# Minibinder mutations against a Bdellovibrio Hpt domain

The binder covered a helical face of an Hpt domain-containing protein from Bdellovibrio sp., along with the loop at its N-terminus. This surface mixed basic and polar side chains with aromatic and aliphatic ones.

Target sequence: MSEKIDIPLDARLKYVERRKQDLADCRTAISKLDFKCLERVGHQIKGNATTFGFDELSTIAIEMENQALKKDVEKLKTTLKKFETYLARLK

Starting minibinder, 76 residues: PSLRERFERLIEEFERVVREWRRRVHGDEARRIDREFERIMRAIERADDEDQLEDFADLLSAFLRRARRELRRENQ

Computed backbone of the complex, before any changes:
């Protein structure tokens, strides 16, 4: 088996729902220029997304954390769109 | 009890139940369980944020329910 874990369905669904809440929080944070929130959320997701089998989400989280550190609002908007699009593809 | 303390107790129960389940499986399934367990425990060891612990607690609880279900089937 590769580095991905065979995650039970109920754990995967809960993980995805929490990430949808995180996306909503990040949208609020960017409208308030709350870069600390964006950095924190990016760091949290970066730390465990690959364990739950979401490699692309981990990449998105790394981008978001770095962009929040640089206070790069335009790139953050683009990255949040990637975040939303990725979550919408998950079933 | 604190979130950390509840999580540590969950880990102990998970290890105990998985070890029992592991003794009853063989071959490729046994190797898969070993890899999954090791990967989960390594990821938890690297966790440095309490919010990440909630995600891992859900994962451990789900695996624990699965392991207990499999143990009941093997006993029947």
């Amino acid at each position: 088996m590769s580095e991905k874990i065979d995650i039970p369905l109920d754990a995967r669904l809960k993980y995805v729902e929490r990430r949808k809440q995180d996306l909503a929080d990040c949208r609020t944070a960017i409208s308030k220029l709350d870069f600390k929130c964006l950095e924190r959320v990016g760091h949290q997701i970066k730390g465990n997304a690959t364990t739950f089998g979401f490699d692309e989400l981990s990449t998105i989280a790394i981008e978001m954390e770095n962009q929040a550190l640089k206070k790069d609002v335009e790139k953050l908007k683009t990255t949040l769109k990637k975040f939303e699009t990725y979550l919408a593809r998950l079933k | 009890p604190s979130l950390r303390e509840r999580f540590e107790r969950l880990i102990e129960e998970f290890e105990r139940v998985v070890r029992e389940w592991r003794r009853r499986v063989h071959g490729d399934e046994a190797r898969r369980i070993d890899r999954e367990f090791e990967r989960i425990m390594r990821a938890i060891e690297r966790a440095d944020d309490e919010d990440q612990l909630e995600d891992f607690a859900d994962l451990l609880s789900a695996f624990l329910r699965r392991a207990r279900r499999e143990l009941r089937r093997e006993n029947q």

All structures were computed, and every statement about binding rests on a prediction for the modelled interface, not on a measurement. Each variant was made from, and compared with, the best design up to that point, called the template.

## 1. E36H

E36H left predicted affinity essentially unchanged. In binder helix 2, Glu36 had packed against Ile5 of the target's N-terminal loop. Histidine kept that contact, and also touched target Asp6 and hydrogen-bonded to its backbone, while binder Gln52 gained a bond to the backbone of target His43. These additions brought no clear benefit, and Glu36 stayed.

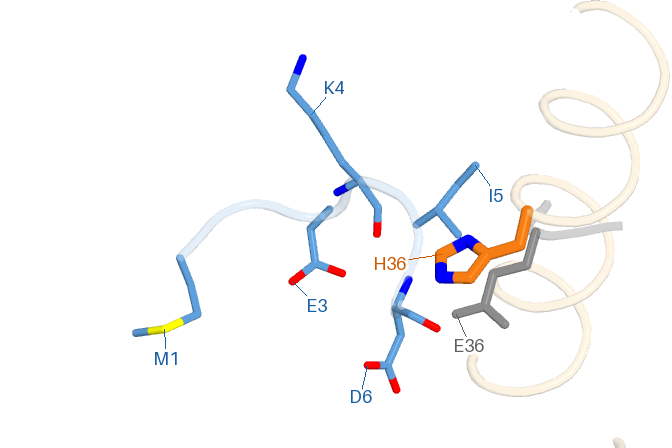
E36H near target Ile5 and Asp6, with the old side chain in gray, the new one in orange and target residues in blue. In every panel, a dashed line is a polar contact in that particular model; the text goes by what most predictions agree on, which may be fewer bonds.

## 2. F56L

Predicted affinity decreased with F56L. Phe56, in binder helix 3, had rested against target Asn48, Thr51 and Phe52. The variant could not be placed reliably, so the leucine's contacts were unknown, but a smaller side chain probably covered this patch less well than a flat aromatic ring.

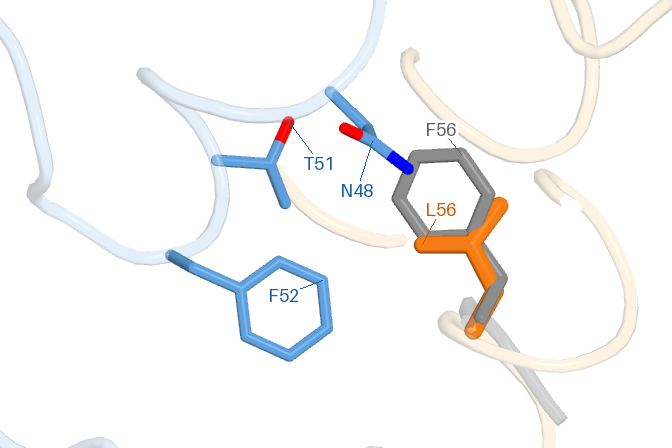
F56L with target Asn48, Thr51 and Phe52.

## 3. D55Y

D55Y was predicted to be severely damaging. Asp55, in binder helix 3, had formed salt bridges with target Arg18 and Arg19, hydrogen-bonded to Asn48 and packed against Tyr15 and Phe52. No dependable binding mode emerged for tyrosine, which likely lacked both the charge and the compactness this site called for.

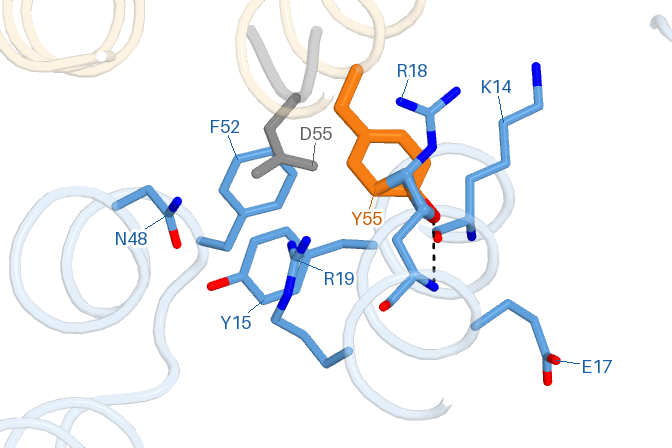
D55Y among target Tyr15, Arg18, Arg19, Asn48 and Phe52.

## 4. D55L

D55L was expected to reduce affinity sharply, and its placement was also uncertain. Leucine is closer to aspartate in shape, but its side chain can neither pair with the target's arginines nor hydrogen-bond to Asn48. This suggested that bulk alone had not been the problem with tyrosine.

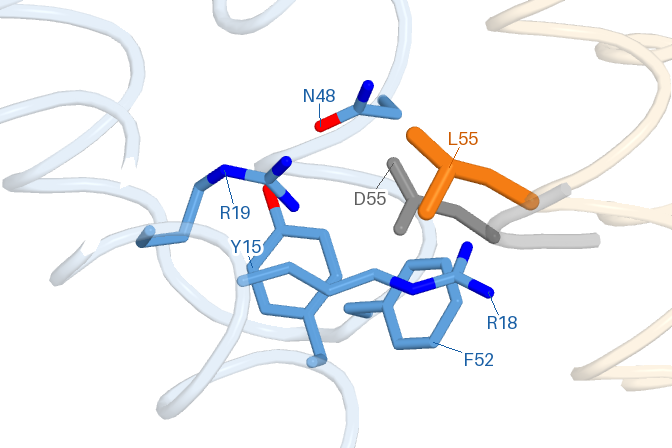
D55L beside target Arg18, Arg19 and Asn48.

## 5. E36D

With E36D, predicted affinity increased greatly, and the variant became the template. The shorter acid still packed on target Ile5 and added a hydrogen bond to the Asp6 backbone. Elsewhere, binder Gln52 bonded to the backbone of target His43, binder Asp58 paired with target Lys14, and binder Ala62 met target Ala11. Binder Arg39 lost its bond to the backbone of target Thr50.

Histidine had produced the same Asp6 and His43 bonds without benefit, so those alone could not explain the gain. The short side chain may have let the whole binder settle more favorably.

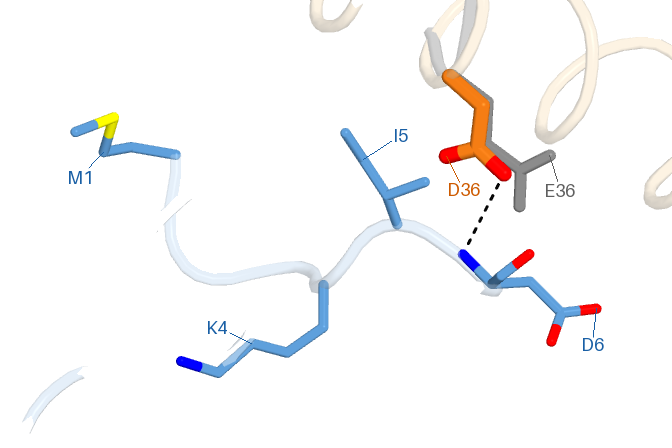
E36D next to target Ile5 and Asp6.

## 6. R66N

A large decrease in predicted affinity followed R66N. Arg66, in binder helix 3, had made a salt bridge with target Asp6, hydrogen-bonded to its backbone and packed on Pro8. Asparagine, short and neutral, only grazed Pro8. The binder also lost the Asp36 and Gln52 bonds to the target backbone and the salt bridge from Asp58 to target Lys14. Arginine's reach and charge seemed to steady more than its immediate surroundings.

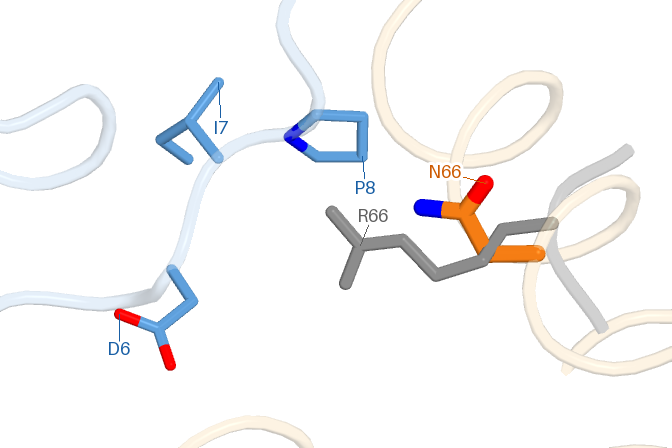
R66N near target Asp6 and Pro8.

## 7. D51G

D51G was expected to enhance affinity and was carried forward alongside E36D. In the template, Asp51 of binder helix 3 had simply packed against target Gln44, which glycine hardly reached. The binder's neighboring loop gained packing, Asp48 on target His43 and Asp49 on target Gln44. Binder Arg32 lost a salt bridge to target Asp6, and binder Phe63 left target Ile5. Removing the side chain may have given the loop room to approach, or eased repulsion among the clustered binder acids.

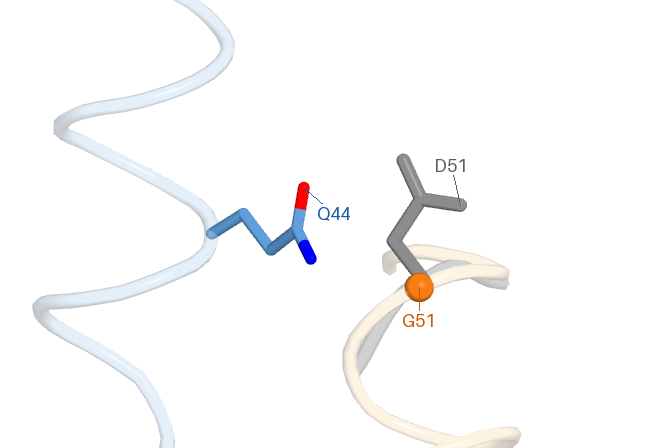
D51G beside target Gln44.

## 8. R4M

R4M was predicted to be damaging. Neither arginine nor methionine held a lasting target contact from this position in binder helix 1. Binder Ile40 came off target Ile5, while binder Arg32 and Arg66 gained interactions with target Asp6. The contacts did not clearly explain the loss, which was presumably indirect.

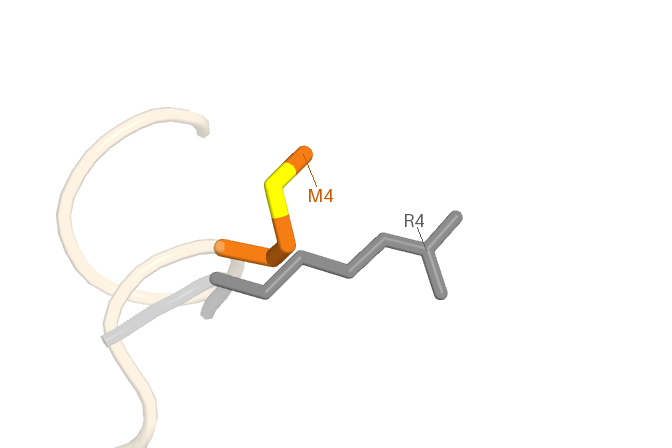
R4M, with no target residue near enough to draw.

## 9. A30G

A30G was predicted to be tolerated. This position in binder helix 2 had no stable contact with the target before or after. Glycine generally weakens helices, but no cost was apparent here, and the template kept alanine.

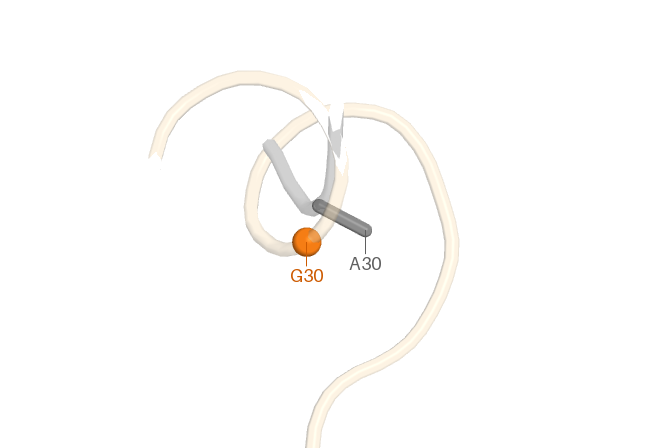
A30G, too far from the target for any of its residues to be drawn.

## 10. I40V

Predicted affinity held steady with I40V. Valine packed on target Ile5 from binder helix 2, as isoleucine had, and binder Arg32 and Arg66 picked up interactions with target Asp6. Either branched hydrophobic side chain appeared sufficient, and Ile40 was retained.

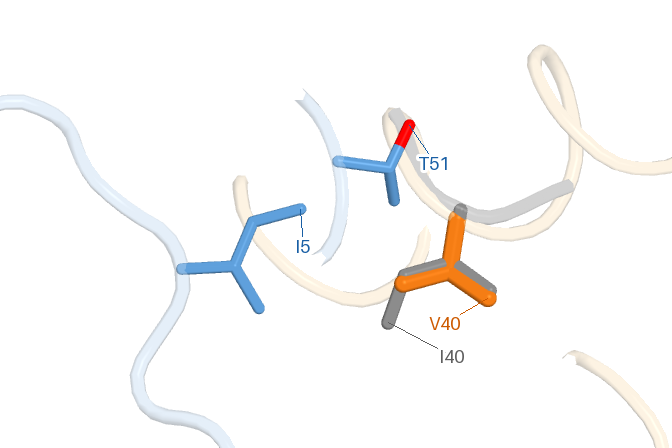
I40V with target Ile5 and Thr51.

## 11. E54K

The charge reversal E54K was predicted to be tolerated. Glu54, in binder helix 3, had engaged target Arg18 through packing, a salt bridge and a hydrogen bond from its own backbone. Lysine kept only the backbone bond, while binder Arg35 gained a salt bridge with target Glu3. The acid seemed dispensable, perhaps because binder Asp55 and Asp58 also paired with that arginine. The template was unchanged.

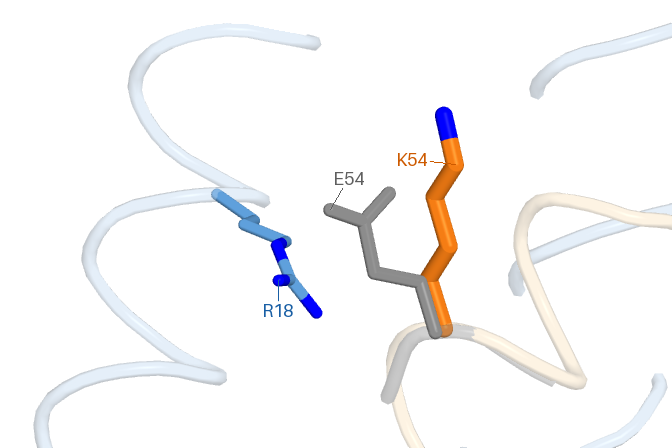
E54K beside target Arg18.

## 12. D48P

D48P was expected to reduce affinity substantially. From the loop between binder helices 2 and 3, Asp48 had hydrogen-bonded to and packed on target His43. Proline made no persistent contact, and binder Gln52, Glu54 and Ala62 lost interactions with target His43, Arg18 and Ala11, respectively. Binder Asp36 also came close to the like charge of target Asp6. Losing the polar link to His43 probably shifted the binder, and proline's rigidity may have contributed.

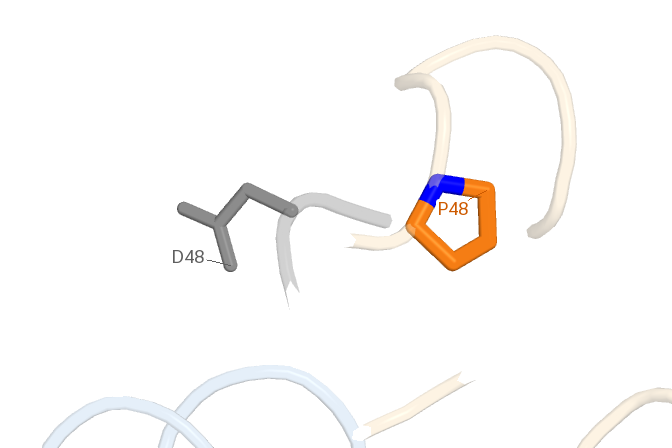
D48P, with the old binder superimposed on the new pose and no target residue close enough to draw.

## 13. L59I

Predicted affinity decreased steeply with L59I. Both isomers packed against target Ile7 and Phe52 from binder helix 3. Further along that helix, however, Ala62 lost contact with target Ala11, and Arg66 no longer packed on target Pro8. Isoleucine branches closer to the backbone, which may have kept the helix from lying flush.

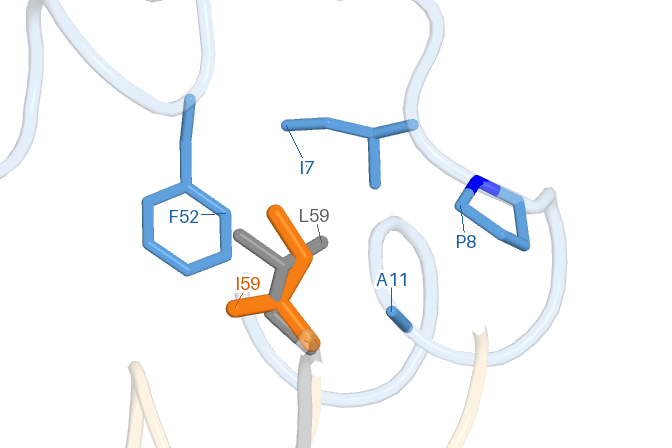
L59I among target Ile7, Pro8, Ala11 and Phe52.

## 14. D55F

D55F was predicted to be highly damaging, and the complex could not be modelled with confidence. Phenylalanine might have seemed a match for target Tyr15 and Phe52, but it could not replace aspartate's bonds to target Arg18, Arg19 and Asn48. Polar pairing apparently mattered more here than hydrophobic surface.

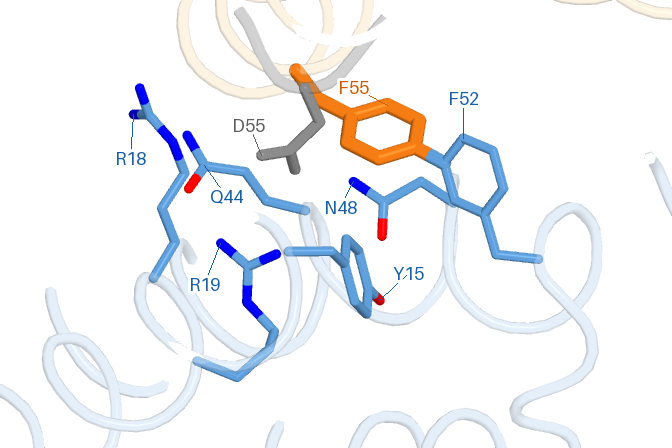
D55F with target Tyr15, Arg18, Arg19 and Phe52.

## 15. E54M

E54M had no appreciable effect on predicted affinity and was not adopted. Methionine still packed along target Arg18, but without glutamate's salt bridge or the backbone hydrogen bond. Together with the lysine variant, this suggested that binder position 54 needed no particular charge.

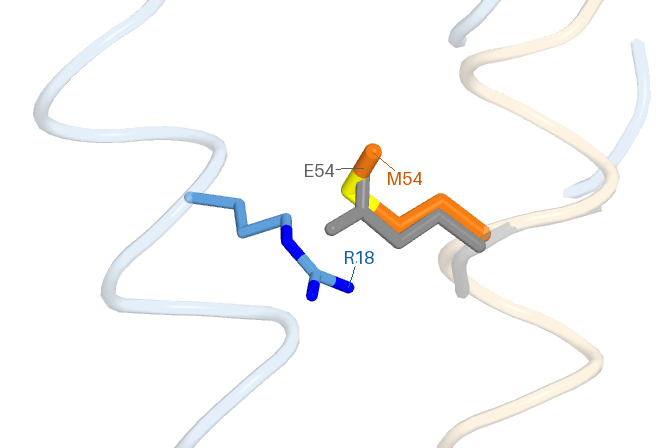
E54M next to target Arg18.

## 16. F63S

F63S was expected to reduce affinity. Phe63, in binder helix 3, had packed on target Pro8, which the small polar serine scarcely contacted. Binder Arg66 gained packing and a backbone hydrogen bond at target Asp6, but these apparently did not replace the ring's cover over the proline.

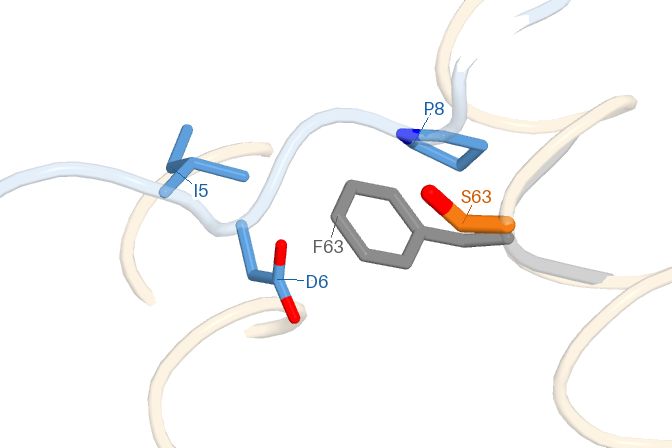
F63S near target Ile5, Asp6 and Pro8.

## 17. D48L

A large drop in predicted affinity came with D48L. Like proline, leucine failed to keep aspartate's hold on target His43. Binder Asp49 also left target Gln44, and binder Asp36 lost target Ile5 and Asp6, although binder Phe63 regained Ile5. Since leucine lacks proline's backbone restriction, the missing polar side chain was the likelier shared cause.

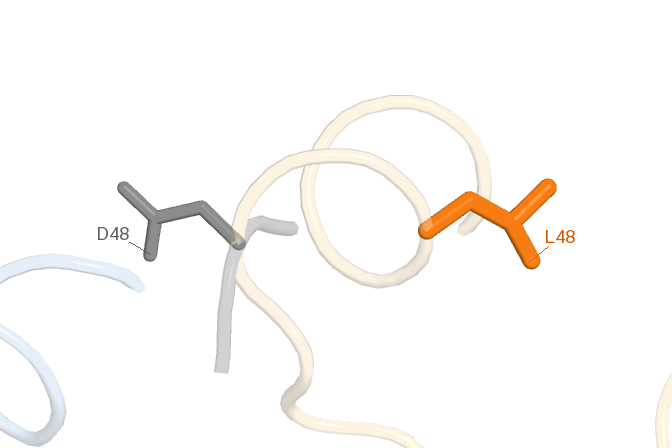
D48L, with the old binder laid over the new pose and no target residue within drawing range.

## 18. D58S

D58S was predicted to be tolerated, though it did not displace the template. Asp58, in binder helix 3, had packed on target Lys14 and formed salt bridges with Lys14 and Arg18. Serine retained just a hydrogen bond to Arg18, suggesting that a small polar group was enough here.

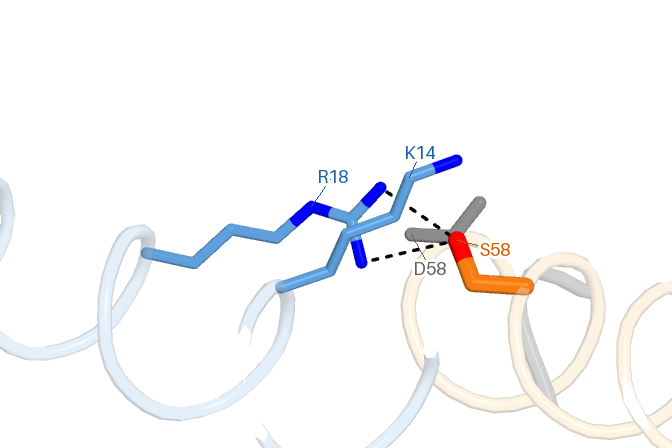
D58S with target Lys14 and Arg18.

## 19. D55H

Predicted affinity decreased drastically with D55H, and no trustworthy pose was found. Histidine can form hydrogen bonds, but it is larger than aspartate and offers no negative charge to target Arg18 and Arg19. Polarity alone appeared insufficient at this position.

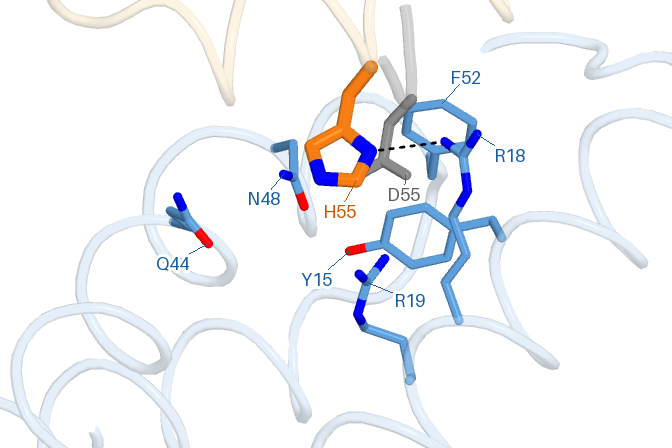
D55H among target Tyr15, Arg18, Arg19 and Asn48.

## The final design

The best design was E36D/D51G, with a confidently modelled interface and far higher predicted affinity than the starting binder.

Final sequence: PSLRERFERLIEEFERVVREWRRRVHGDEARRIDRDFERIMRAIERADDEGQLEDFADLLSAFLRRARRELRRENQ

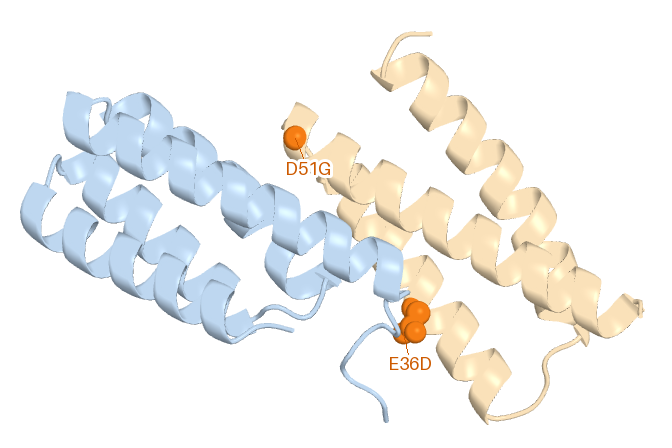
The final complex, with the target in pale blue, the binder in pale orange and the side chains that differ from the start as orange spheres.

## What the predictions favored

On the target's helical face, the predictions favored aspartate at binder position 55, facing target Arg18, Arg19 and Asn48, and at binder position 48, facing target His43. Every replacement tried at either position was predicted to be very damaging. Nearby, glycine was preferred to aspartate at binder position 51.

The hydrophobic contacts favored particular shapes: binder Phe56 against target Asn48, Thr51 and Phe52, binder Leu59 against target Ile7 and Phe52, and binder Phe63 over target Pro8. Along the target's N-terminal loop, the predictions preferred a short acid at binder position 36 and a long, basic arginine at 66, while position 40 accepted isoleucine or valine.

Binder positions 54 and 58 could each give up their salt bridges at little predicted cost. The changes to avoid were removing the acids at 48 and 55, shrinking the side chains at 56, 63 and 66, and swapping Leu59 for isoleucine. Even away from the interface, the models favored keeping binder Arg4 over methionine.